Researcher: The surface this binder covers is a stretch of helices and neighbouring loops, part hydrophobic and part charged, on ribosomal RNA large subunit methyltransferase H from Maricaulis maris.

The target sequence is: MRLRVAALGRIKSGPERTLVDDYLDRGTATGRAIGLGPFAESEIDTRSLKSSSDESRALAAGLDPGARIVLLDERGKALNSRQLARQIGQWRDEGCREAVFCIGGADGHDRSQLPQPDLMLSFGPAVFPHKLVRVMLAEQLYRAVSILAGTPYHRD

The starting 63-residue minibinder is: SDEKIANAFLQIIEELAKKSMNTAVAFLRRTKEEDPDLVKEFYPKFKEYFEKHDLAQLIPLIE

Predicted starting complex, target first:
Amino acid sequence: MRLRVAALGRIKSGPERTLVDDYLDRGTATGRAIGLGPFAESEIDTRSLKSSSDESRALAAGLDPGARIVLLDERGKALNSRQLARQIGQWRDEGCREAVFCIGGADGHDRSQLPQPDLMLSFGPAVFPHKLVRVMLAEQLYRAVSILAGTPYHRD
Amino acid sequence: SDEKIANAFLQIIEELAKKSMNTAVAFLRRTKEEDPDLVKEFYPKFKEYFEKHDLAQLIPLIE
């Protein structure tokens, strides 16, 4: 099952670019033996997008039929790493071809422009910059695949 | 390499602190919780960086 991070805006360079690339590469390598990956990133050009509705429509346009859809939202579930790993493993075992993790803009998602998500996910009450949320998501996906593979990255 | 990761985390923490110390503290606490081995392995690097960049108040969070 492929995992994809769908995000608004481009990270051109800098420490966030370094970390996202490294976590997605590690996730792809670790997941190969357990039917997970590749770990991919889609960056949506926002220069012509003027509203959360435009942004959410652009995210929706990139979603294939039958994909599992995760929306990152402050009001979502605060899953621990083992709970997230269990969910990803269940989707893989159900024969899903892709899980897409969507990061909205500064004003969040317009739910009226998106299909009903399979999961609403929160990174807790703290507000982080958009680029950093992408880093945090990439790390959590790598951590989830490490749990499923039984590798030593995650420690309780 | 893990050193490249540690350098990237330090640059992010510094950038966050320029805008909001509370955000930098929250991110550093999360980093320690999610990757404690990174913080332990690179403790001298983190401490030296914090001392050089006016972030000495963050040193207790990695001890």

Modeller: Every structure here is predicted, and every binding outcome is computed from those structures, not measured. The binder's first helix lies along target P15 and L19, its second covers target F128, L132 and M136, and its third reaches target R155.

Researcher: With the starting design as the current lead, does L16D+F27L bind more tightly or more loosely?

Modeller: Far more loosely, by prediction. Binder L16 and F27 both rest against target L132, and L16 also meets target P129. The candidate has no reliable placement, plausibly because a charge and a smaller side chain spoil this hydrophobic cluster.

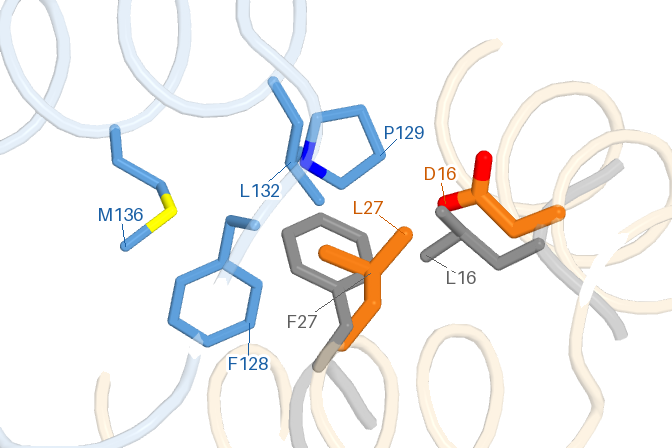
L16D+F27L near target P129 and L132, with old side chains gray, new ones orange and target residues blue. Throughout, dashed lines are the polar contacts of just the one model drawn; the discussion ignores those that don't recur across predictions.

Researcher: True or false: E34L+D37L weakens binding.

Modeller: True, predicted binding weakens. Binder E34 and D37 form salt bridges with target R143 and R155, respectively. The leucines still touch the target, but their packing apparently cannot replace those charge pairs.

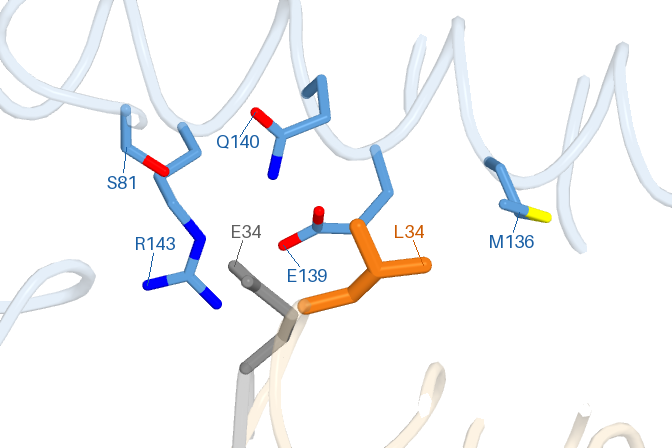
E34L beside target M136, Q140 and R143.

Researcher: Does K4L+Q11R+E15F+D35Q make a weaker binder?

Modeller: Yes, it is modelled as weaker. Binder Q35 gains hydrogen bonds to target Y23 and Y153, but position 4 loses most of its contact with target T18, and F15 finds no lasting partner. No single edit can be blamed.

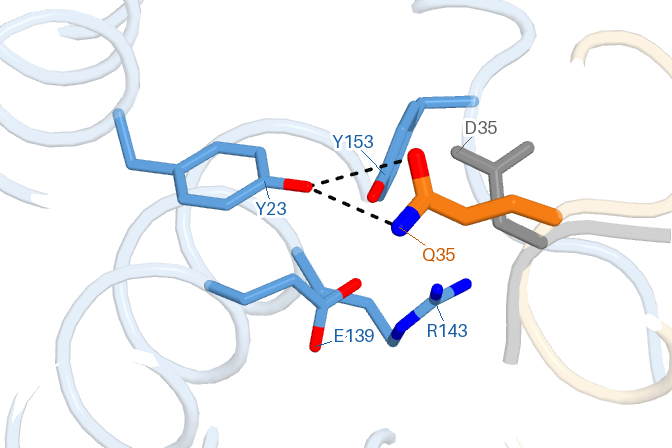
D35Q beside target Y23 and Y153.

Researcher: Is F27Y tighter or looser than the current lead?

Modeller: Looser, in the prediction. Either ring sits against target L132, so the contacts do not explain the difference.

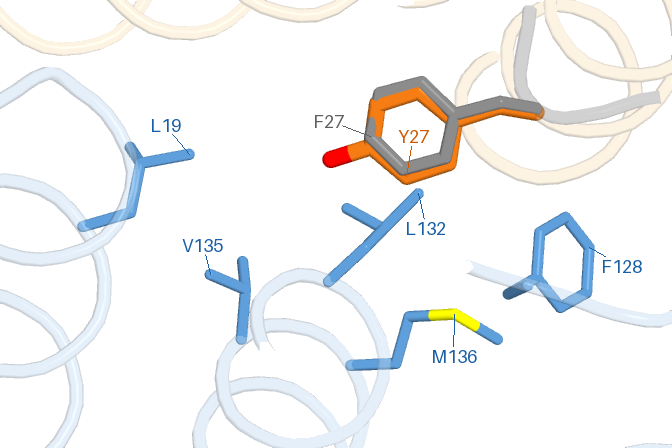
F27Y near target F128, L132 and M136.

Researcher: True or false: F9W+Q11F+I12L+E15S weakens binding.

Modeller: True, computed binding is much weaker. In the current lead, binder F9 covers target L19, while I12 fits among target P15, E16 and L132. Reshaping both may disturb that fit, but the candidate has no dependable pose to inspect.

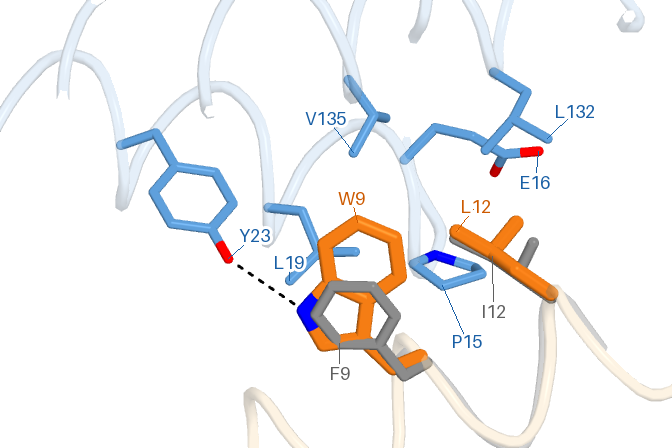
F9W and I12L near target P15, L19 and L132.

Researcher: Would Q11E+E34R make a weaker binder?

Modeller: No, it is predicted to be stronger, and becomes the current lead. Binder position 11 keeps its contact with target P15. At 34, glutamate pairs with target R143 but sits near the negative E139. Arginine reverses this, bridging to E139 beside the positive R143, and adds packing and a hydrogen bond to target S81. That trade may explain the gain, though neither edit is isolated.

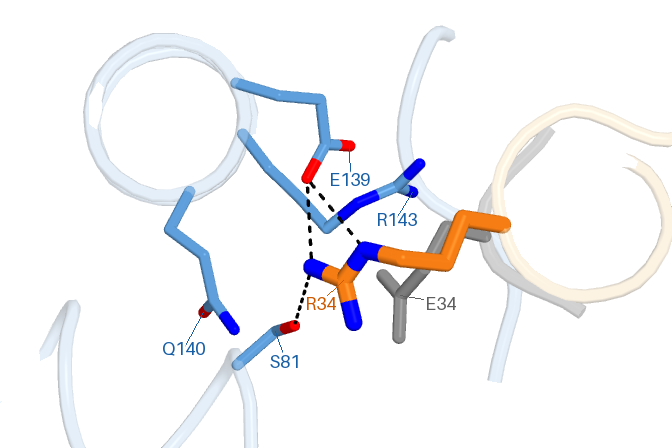
E34R among target S81, E139, Q140 and R143.

Researcher: Against this new lead, is I12F tighter or looser?

Modeller: Much looser, as modelled. The ring reaches target L19 and V135, yet binder L16 loses target P129 and binder A26 loses target F128. Despite new contacts elsewhere, the extra bulk seems to shift how the binder sits on that loop.

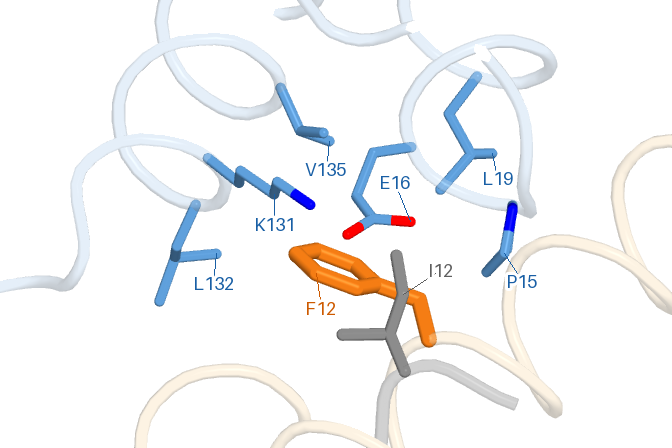
I12F among target P15, L19, L132 and V135.

Researcher: True or false: K4R+F9M+E11Q+D35A weakens binding.

Modeller: True, predicted binding drops sharply, and no convincing complex emerges. Replacing the binder's F9 ring with flexible methionine could loosen packing against target L19, but the other edits may contribute.

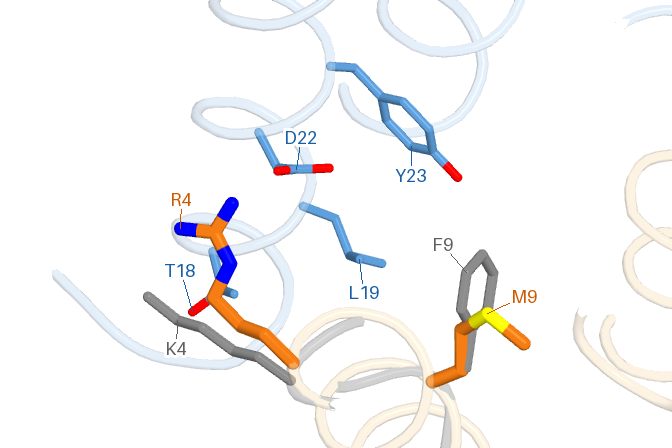
K4R and F9M, overlaid on the earlier pose, near target T18 and L19.

Researcher: Does A8G+E11Q+E15I+D35L give a weaker binder?

Modeller: Yes, weaker by prediction. Binder A8 nestles against target P15, T18 and L19, whereas glycine only grazes P15 and L19 and generally destabilizes helices. That may outweigh binder L35's new contact with target E139.

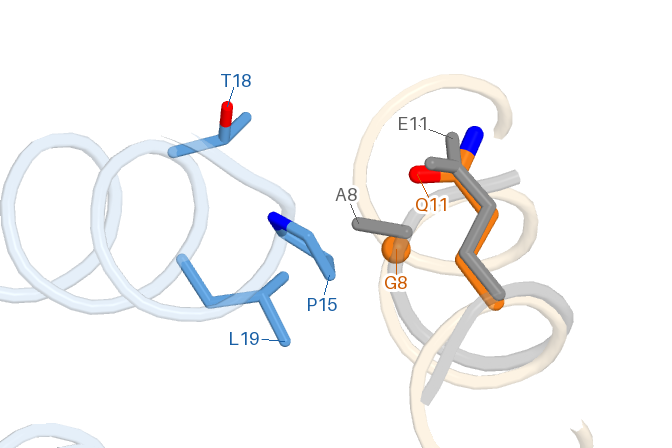
A8G and E11Q beside target P15, T18 and L19.

Researcher: Is K4S+A8I+T23A+R34D tighter or looser?

Modeller: Far looser in the model, with no trustworthy pose. Aspartate at binder 34 would face target E139 with a like charge in place of a salt bridge, and isoleucine may crowd the space binder A8 fills.

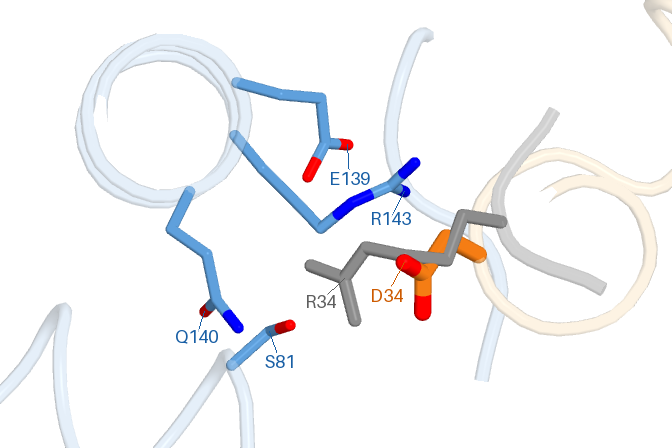
R34D, overlaid on the earlier pose, near target E139 and R143.

Researcher: True or false: D35E weakens binding.

Modeller: False, predicted binding strengthens, and this candidate becomes the current lead. In the binder's loop, D35 only brushes target R143 and Y153. Glutamate hydrogen-bonds to target Y23 and Y153 and forms a salt bridge with target R26, which binder D2 gives up. The charge is unchanged, so the reach of one extra methylene is the likely reason.

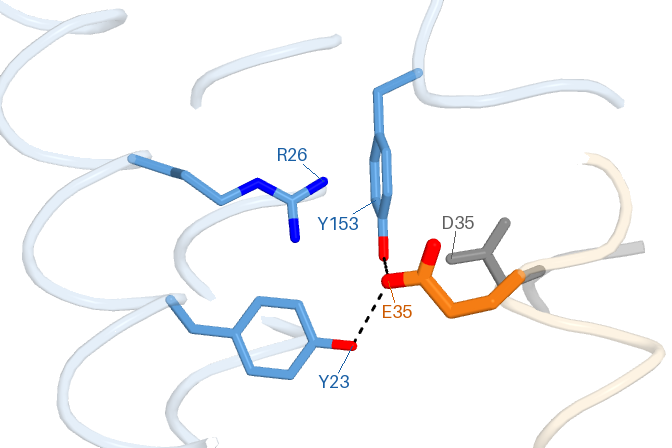
D35E beside target Y23, R26 and Y153.

Researcher: Would I12L+T23V weaken that lead?

Modeller: Yes, greatly, by computation. Binder L12 lacks isoleucine's contacts with target L19 and L132, and V23 lacks threonine's with target F128. Binder L16 and A26 also lose their contacts with that target loop. Shape appears to matter as well as hydrophobicity.

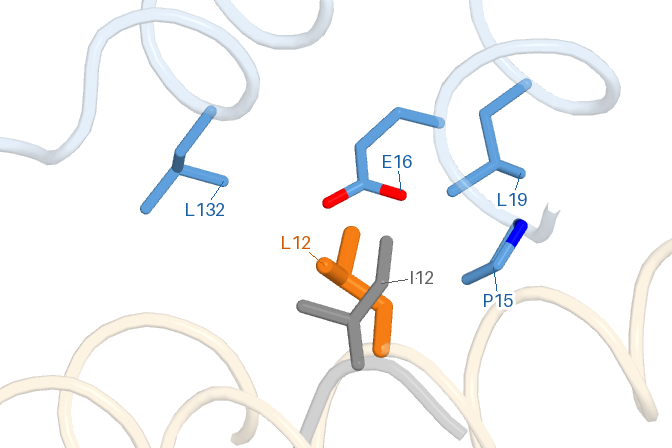
I12L among target P15, E16, L19 and L132.

Researcher: Is E11W+E35V tighter or looser?

Modeller: It is predicted to be far looser, and its placement is uncertain. Valine cannot reproduce binder E35's polar bonds to target Y23, R26 and Y153. Tryptophan also adds bulk beside target P15, with unknown effect.

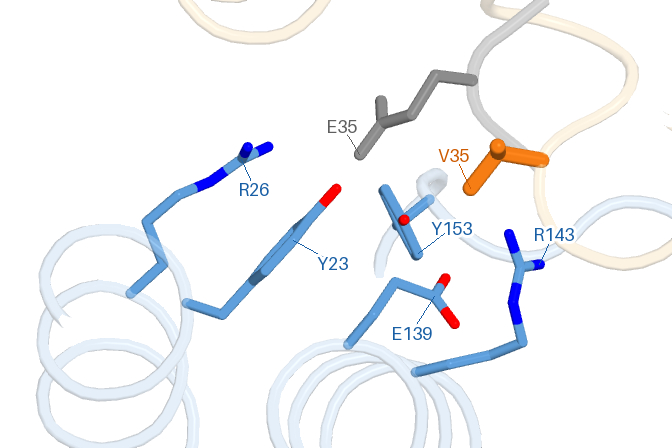
E35V near target Y23, R26 and Y153.

Researcher: True or false: K4E+A8V weakens binding.

Modeller: True, modelled binding is far weaker, without a settled pose. Branched valine may be too wide for binder A8's place against target P15, T18 and L19, while K4E reverses a charge beside target T18.

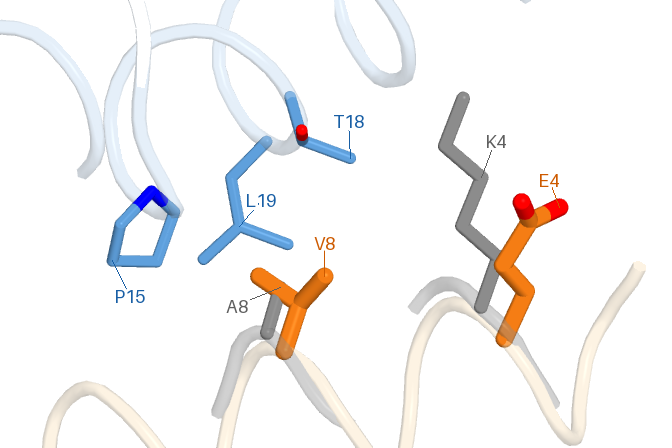
K4E+A8V near target P15, T18 and L19.

Researcher: Does I12E+E35D make a weaker binder?

Modeller: Yes, much weaker in the prediction. Binder E12 brings a negative charge into a largely hydrophobic spot next to target E16. The shorter D35 loses the bonds to both target tyrosines, and target R26 pairs with binder D2 again. Both edits plausibly hurt.

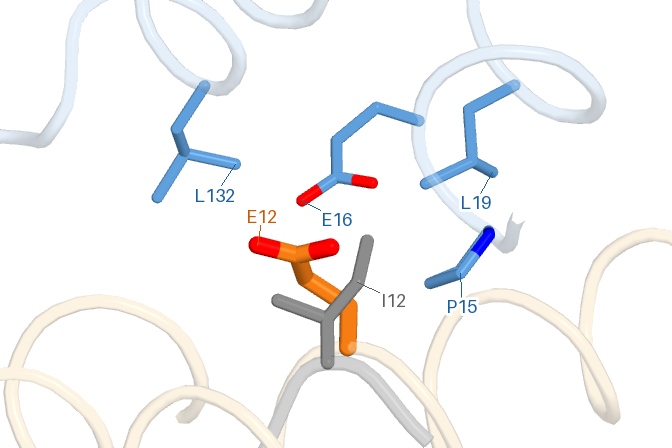
I12E among target P15, E16 and L132.

Researcher: Is A8P tighter or looser?

Modeller: Far looser, as computed, with no reliable docking. Proline lacks the backbone hydrogen a helix needs, so it probably distorts the binder just where alanine meets target P15, T18 and L19.

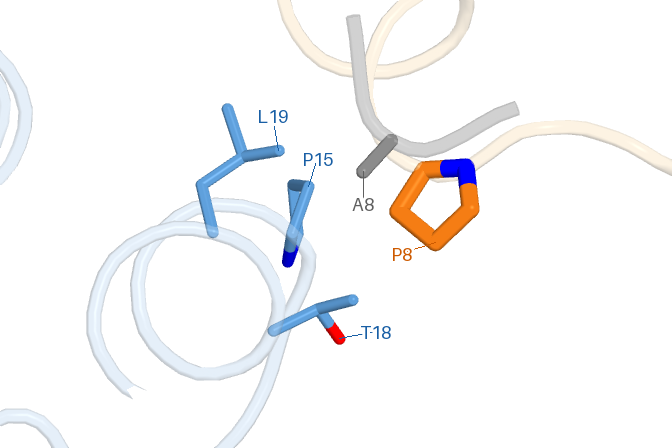
A8P, overlaid on the earlier pose, beside target P15, T18 and L19.

Researcher: True or false: E15S weakens binding.

Modeller: False; predicted binding barely shifts. Neither side chain holds a steady contact with the target, and the current lead keeps E15.

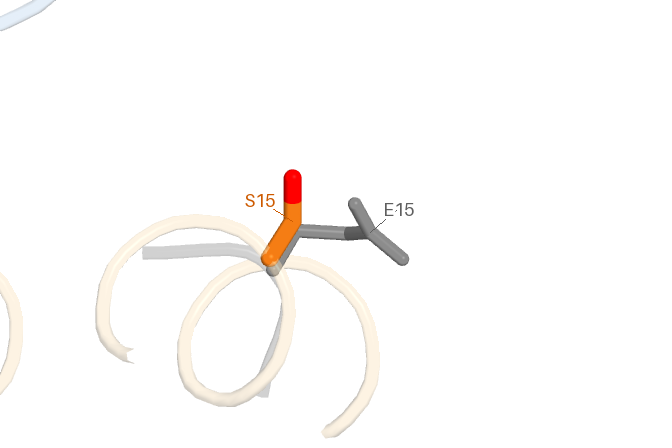
E15S, with no target residue close enough to draw.

Researcher: Would A26L+F27Y+L28A+T31V make a weaker binder?

Modeller: No, a stronger one by prediction, and all four edits enter the current lead. Binder L26 meets target F128, and Y27 meets target F128 and L132, as their predecessors do. Binder positions 28 and 31 have no lasting target contact before or after, and I12 loses target L19. Leucine may cover F128 more fully than alanine, but the credit cannot be assigned, and F27Y alone is unfavorable in the starting design.

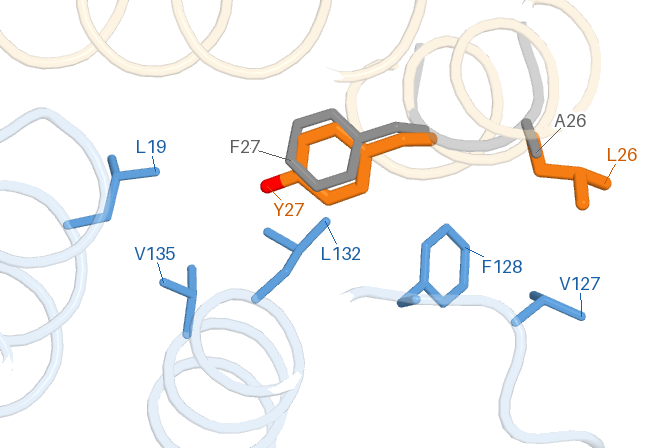
A26L and F27Y near target V127, F128 and L132.

Researcher: Is R34E+E35D tighter or looser than that lead?

Modeller: Far looser, in the model. Binder E34 regains its salt bridge with target R143 but again faces the like charge of target E139, while D35 falls short of target Y23 and R26 and only skims Y153. This suggests the R34 and E35 pair matters greatly.

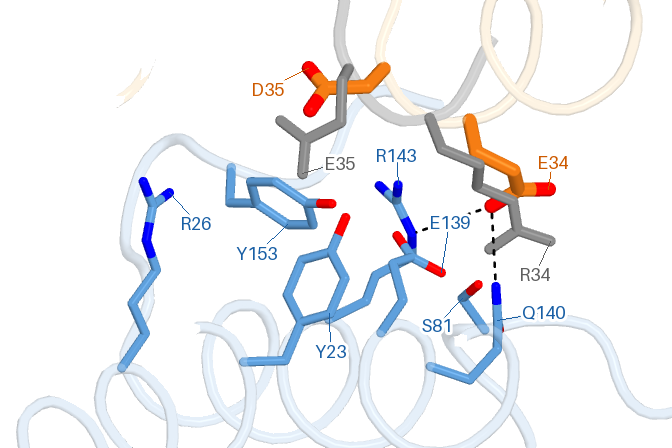
R34E+E35D among target Y23, R26, E139, R143 and Y153.

Researcher: Which design is best overall?

Modeller: The one carrying Q11E+A26L+F27Y+L28A+T31V+E34R+D35E. It is predicted to bind far better than the start, with a confidently modelled interface.

Its sequence is: SDEKIANAFLEIIEELAKKSMNTAVLYARRVKEREPDLVKEFYPKFKEYFEKHDLAQLIPLIE

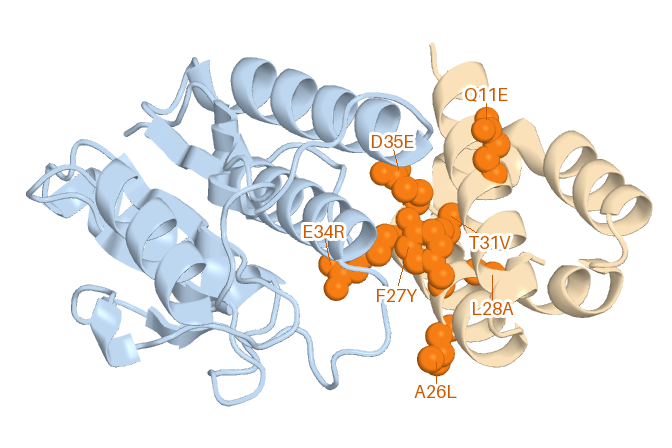
The whole final complex, with the target pale blue, the binder pale orange and side chains that differ from the start as orange spheres.

Researcher: What does this target want from a binder?

Modeller: The predictions favor closely fitted hydrophobic side chains over target P15, L19, F128, P129 and L132. On the binder, that means alanine at 8, phenylalanine at 9, isoleucine at 12, leucine at 16 and an aromatic ring at 27, possibly helped by leucine at 26. At the polar end, they favor long, charged side chains at 34 and 35: arginine toward target E139, and glutamate reaching target Y23, R26 and Y153. Binder D37 supplies an acid for target R155.

They disfavor glycine, proline or branching at binder 8, added bulk or altered shape at 12, acids at 12 or 16, and shorter side chains at 35. Much of this rests on combined edits; the clearest single-edit evidence favors isoleucine over phenylalanine at 12, alanine over proline at 8, and glutamate over aspartate at 35.